# Substitutions in a minibinder against an enterococcal ImmA/IrrE peptidase

The target is an ImmA/IrrE family metallo-endopeptidase from Enterococcus, possibly a single domain of it. The binding site lies toward the C-terminus of this sequence, where helices and loops meet a set of β-strands.

Target sequence: MNNYELLLDKVSTELPVLEVSIPQNYNKDGLYRNGRIYIEKNNSMKRKREILAEEYAHHKTSVGNIINLDNPLNSKQELYARKLSIERLVSLDDLIECGFAGCSTKYECAEYLDITEEFLREVIDHYRVKHGVTYLYRGCILNFTGESIVMIDTGLN

The starting minibinder has 78 residues and meets the site with an arginine-rich N-terminal loop, two helices and a C-terminal strand.

Starting design: GRRRRRRRRRRMPPAEFLKYLPLVIKIVEEAIKKLEDELKKDPKKPEILRNIKQLKEYLKKLKSGDYDDANFVIIFKI

Every structure and binding effect described here is a computational prediction, not a measurement. Each candidate carries script-chosen substitutions in the running best, which is initially the starting design.

## R9->K and I75->L

With R9->K and I75->L, the candidate ties the running best in silico. In the binder's loop, K9 keeps arginine's contact with target F100 and adds a salt bridge to D153. In the strand, L75 trades target V150 for C98, G99, C109, I149 and M151, plus a backbone hydrogen bond to T105. Binder I74 meanwhile loses target G99 and M151, so the gains may largely be a reshuffle. Neither substitution is kept.

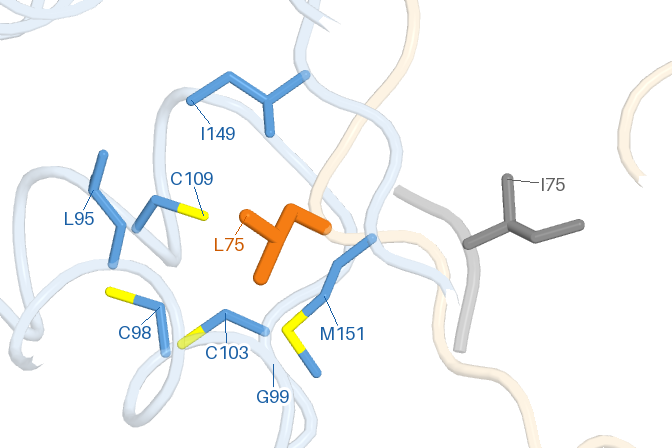
I75->L near target C98, G99, C109, I149 and M151, with the old binder overlaid on the new pose (old side chain gray, new orange, target blue). Each close-up shows one of several predicted models, with close polar atoms joined by dashes; some don't hold up in repeat predictions, and the text doesn't count them.

## V73->H and I74->V

The strand substitutions V73->H and I74->V make no clear difference in silico. Valine at 73 only grazes the target, whereas histidine reaches target G99 and F100 and forms a backbone hydrogen bond with M151. The shortened V74 gives up close contact with those same residues, suggesting that one neighbor covers for the other. The starting design remains the running best.

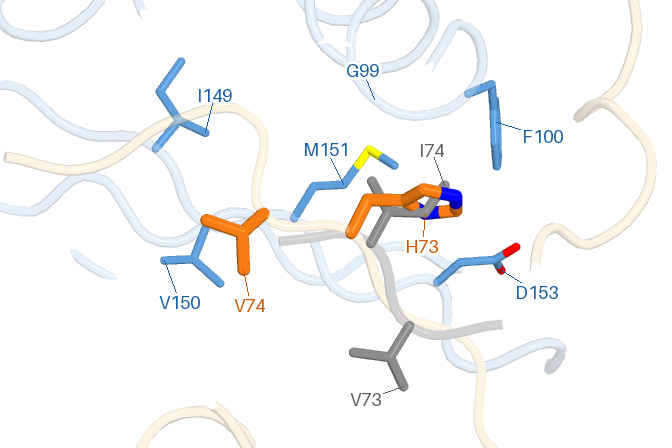
V73->H and I74->V near target G99, F100 and M151, with the old binder overlaid on the new pose.

## E30->F

E30->F underperforms in silico and is discarded. Glutamate, in the binder's first helix, rests against target T134 and hydrogen-bonds to it. Phenylalanine keeps only the packing, and a bulky nonpolar ring may be a poor partner for this small polar residue.

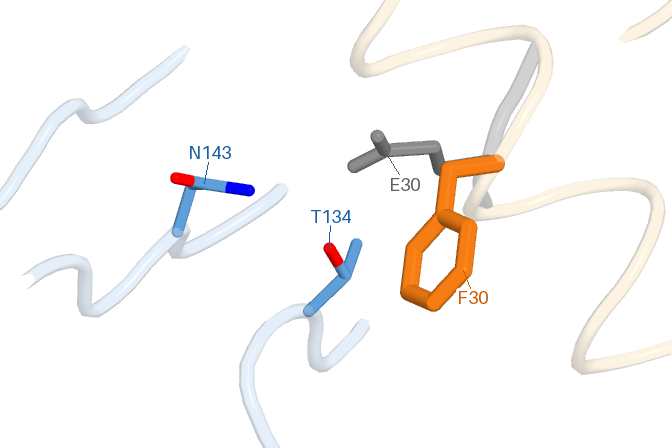
E30->F beside target T134 and N143.

## L55->M and N71->Q

Together, L55->M and N71->Q underperform in silico. In the second helix, methionine reaches target I141 and T154, which leucine only brushes. In the following loop, however, the longer Q71 loses asparagine's hydrogen bond to the target's T154 backbone and finds no lasting partner. That loss may outweigh the packing, though the effects cannot be separated. Both are dropped.

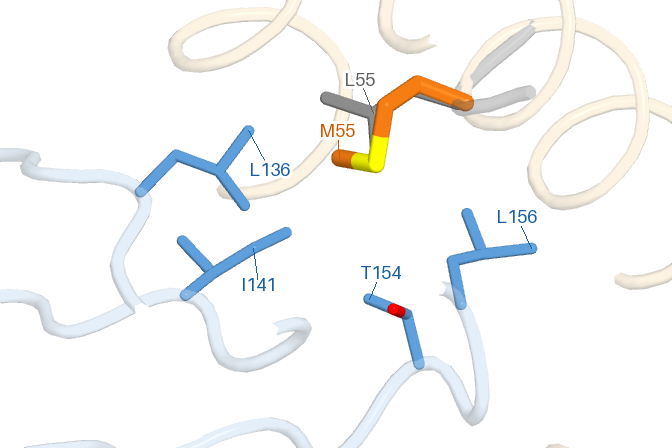
L55->M near target L136, I141, T154 and L156.

## R9->K

On its own, R9->K performs on par with the running best in silico. The loop keeps its positive charge, while side-chain packing moves from target F100 to A101 and a backbone hydrogen bond forms with F100. This looks like an even exchange, and it is not adopted.

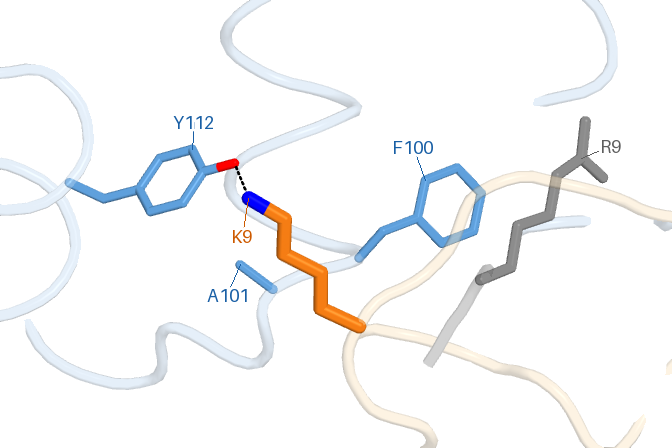
R9->K near target F100 and A101, with the old binder overlaid on the new pose.

## I27->V and L35->F

The candidate carrying I27->V and L35->F, both in the first helix, underperforms in silico. One carbon shorter than isoleucine, V27 still touches target N143 and I152 but no longer V150. F35 presses against target L136 more closely than leucine does, while binder E30 loses its hold on T134. The new aromatic contact apparently cannot repay the losses, and neither substitution stays.

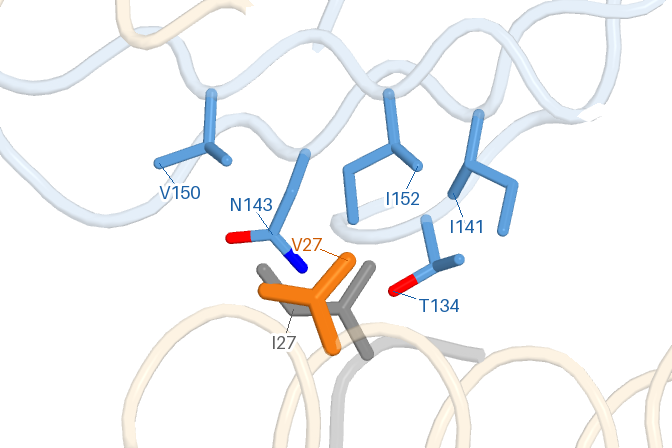
I27->V near target N143, V150 and I152.

## V73->L and F76->L

Changing the strand with V73->L and F76->L leaves performance about level in silico. F76 lies against target G99, C103, S104, C109, I149 and M151, while L76 scarcely reaches the target. The pose shifts, and L73 takes up G99 and M151, including a backbone hydrogen bond with the latter. This may offset the lost ring. The running best is unchanged.

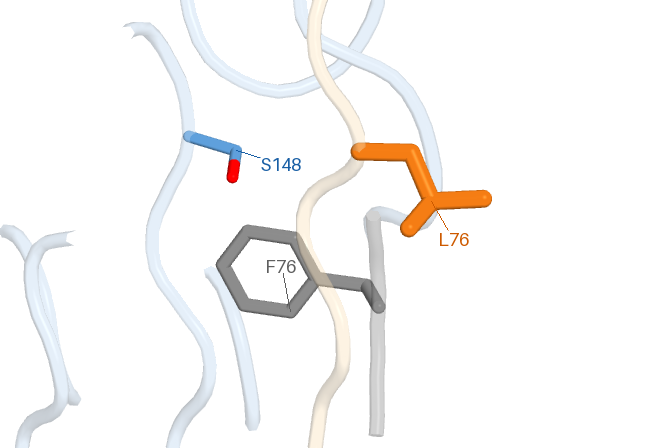
F76->L near target S148, with the old binder overlaid on the new pose.

## R10->Y

R10->Y outperforms the starting design in silico and becomes the running best. Arginine in the N-terminal loop lies against target G102 and hydrogen-bonds to its backbone. Tyrosine keeps the packing, and the hydrogen bond now runs from the binder's backbone to that of target F100. Glycine leaves the target's main chain exposed, so a flat ring may settle there and steady the loop better than flexible arginine.

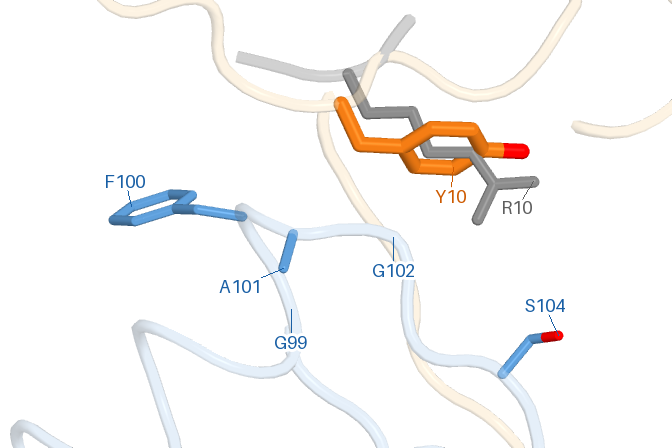
R10->Y beside target F100, A101 and G102.

## R9->K and F76->M

Added to the Y10 design, R9->K and F76->M outperform it in silico, and both are carried forward. K9 preserves the F100 contact and D153 salt bridge that R9 makes with the target in this background. F76 here spreads across target residues including S104, K106, L120 and I124. M76 instead nestles among G99, C109, I149 and M151, with a backbone hydrogen bond to I149.

Binder I74 also gains target G102 and S104, and binder K77 bonds to the S104 backbone. Flexible methionine may let the strand seat more closely, but it is not tested alone, so the gain belongs to the pair.

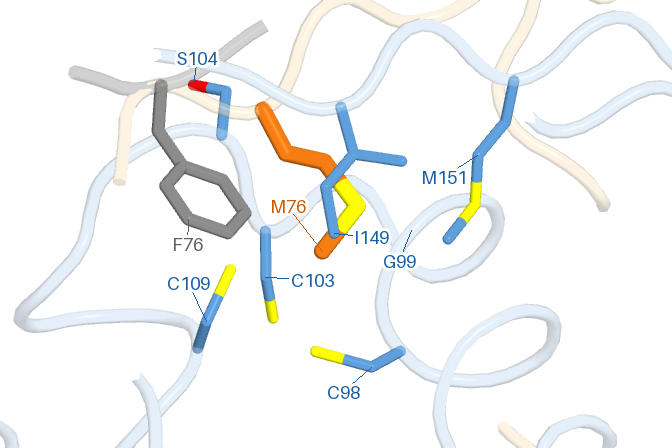
F76->M among target G99, C109, I149 and M151.

## L23->M and E30->S

L23->M with E30->S matches the running best in silico. Both sit in the first helix, where methionine firms up leucine's faint contact with target V150. Serine touches target T134 without glutamate's hydrogen bond. That bond seems dispensable in this pairing, so the trouble with F30 may lie partly in its bulk. The pair is not retained.

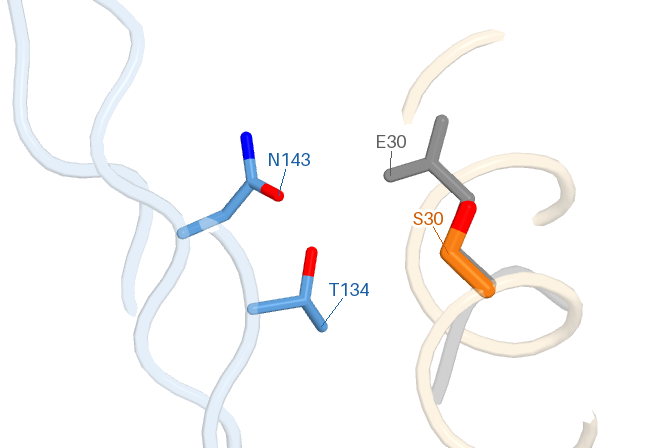
E30->S beside target T134 and N143.

## R5->W and Y58->V

Combining R5->W with Y58->V underperforms in silico. In the N-terminal loop, tryptophan leaves arginine's acidic partner, target E97, for the hydrophobic I96 and F100. In the second helix, valine is too short to maintain tyrosine's packing against target I152 and T154. Binder F72 also loses its backbone bond to target D153, and I74 loses G102. Either substitution could be responsible, and both are set aside.

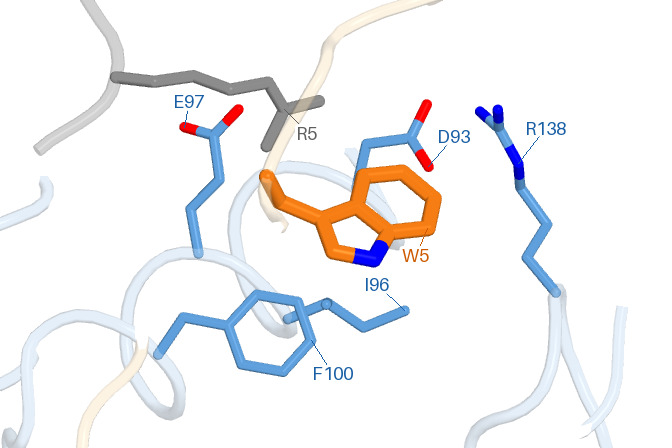
R5->W near target I96, E97 and F100, with the old binder overlaid on the new pose.

## R6->G and V28->I

The pair R6->G and V28->I underperforms by a wide margin in silico and is dropped. R6 only skims target A101, and glycine makes no lasting contact. In the first helix, I28 touches target I141 less than valine does despite being larger, and binder I74 loses target G102 and S104. Glycine may loosen the loop, or isoleucine may disturb the helix's fit, but these modest contact changes do not explain the size of the decline.

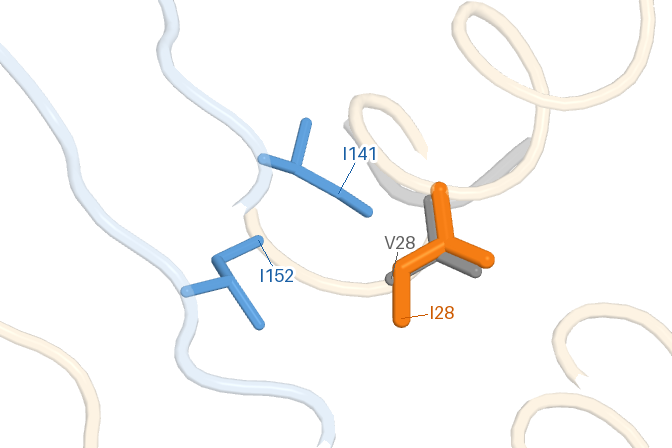
V28->I near target I141 and I152.

## V24->I

V24->I is neutral in silico and is not taken up. Both side chains lean from the first helix onto target I152. This hydrophobic contact seems to have room for an extra carbon without profiting from it.

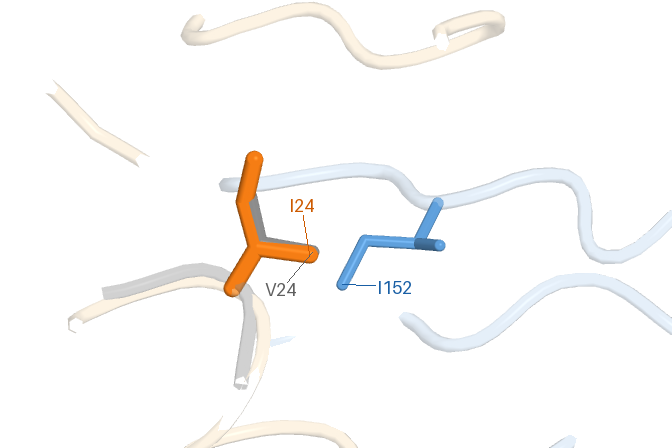
V24->I against target I152.

## F72->I

With F72->I, just before the strand, the candidate underperforms in silico. Isoleucine keeps the backbone hydrogen bond to target D153 and adds packing there, yet binder I74 loses target G102 and S104. A β-branched residue may alter how the loop leads into the strand. F72 stays.

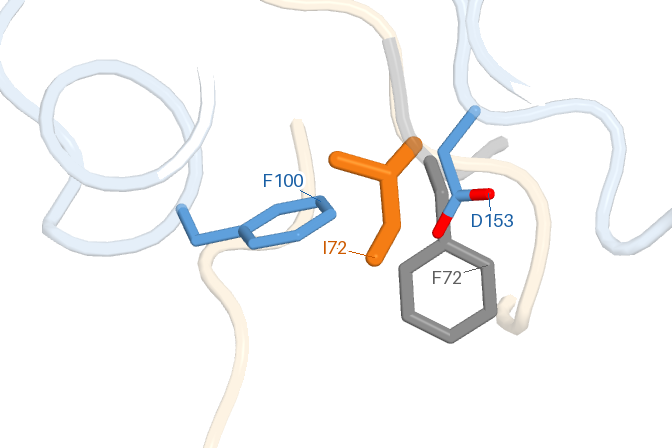
F72->I near target F100 and D153.

## V73->T

V73->T underperforms in silico and is not kept. Threonine replaces a methyl with a hydroxyl and loses valine's packing against target I152. The pose shifts: the backbone bond to target D153 passes from binder F72 to T73, target G99 meets binder I75 instead of I74, and binder Y58 leaves I152. Histidine and leucine are tolerated here in earlier paired candidates, so the cost may reflect this particular rearrangement more than polarity alone.

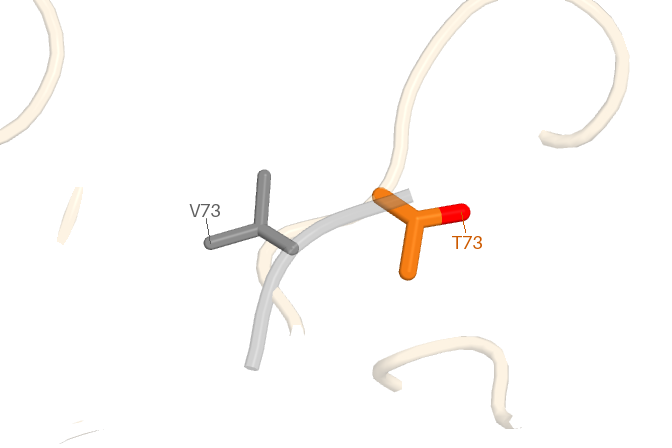
V73->T with the old binder overlaid on the new pose, and no target residue near enough to draw.

## M76->I

In silico, M76->I draws level with the running best. Isoleucine retains target C109 and M151 and the backbone bond to I149, exchanging side-chain contact with G99 and I149 for S104 and T105. The pocket appears to accept either aliphatic shape, and M76 remains.

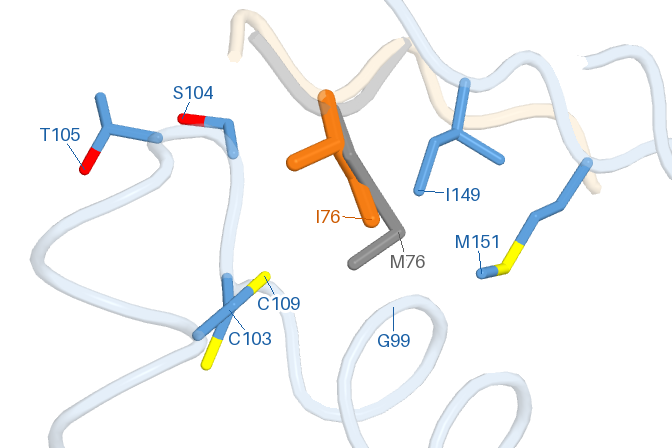
M76->I among target S104, T105, C109, I149 and M151.

## V28->T

V28->T brings no appreciable change in silico and is not adopted. Threonine has nearly the shape of valine and preserves the first helix's contact with target I141. Size may matter more here than strict hydrophobicity.

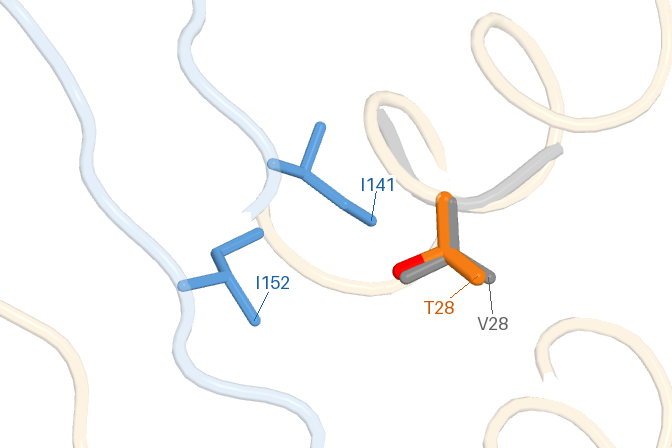
V28->T near target I141 and I152.

## The final design

The best design overall carries R9->K, R10->Y and F76->M. It far outperforms the starting design in silico, and its interface is predicted with confidence.

Final design: GRRRRRRRKYRMPPAEFLKYLPLVIKIVEEAIKKLEDELKKDPKKPEILRNIKQLKEYLKKLKSGDYDDANFVIIMKI

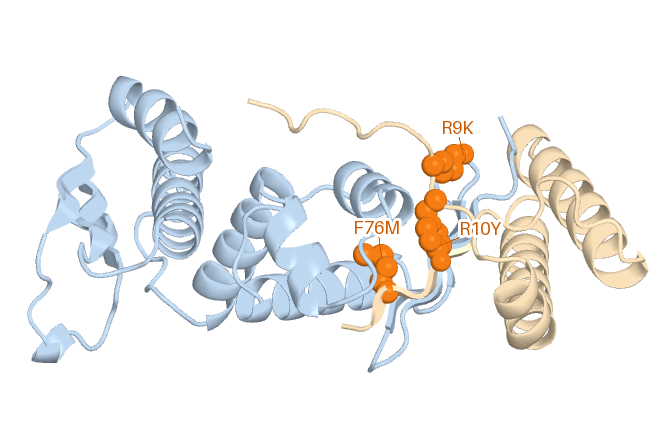
The final complex, with the target pale blue, the binder pale orange and the side chains at R9->K, R10->Y and F76->M as orange spheres.

## What this target wants from a binder

The predictions favor a binder strand running along the target's E147–D153 segment, held by backbone hydrogen bonds from F72, I74, M76 and I78. Hydrophobic side chains anchor it: I74 against target G99, F100 and M151, and methionine or isoleucine at 76 against C109 and M151. In the N-terminal loop, they favor tyrosine at 10 over target F100 and G102. Lysine or arginine at 9 can pair with target D153.

The binder's helices cover target I141, V150, I152 and T154. The modelled fit suits valine or isoleucine at 24, isoleucine at 27, valine or threonine at 28 and tyrosine at 58, with a polar residue at 30 facing target T134.

The predictions disfavor phenylalanine at 30, isoleucine at 72 and threonine at 73. They also count against the pairs L55->M with N71->Q, I27->V with L35->F, R5->W with Y58->V and especially R6->G with V28->I, without showing which partner is responsible. Extra local contact often brings no predicted benefit when the strand or a helix loses its hold elsewhere.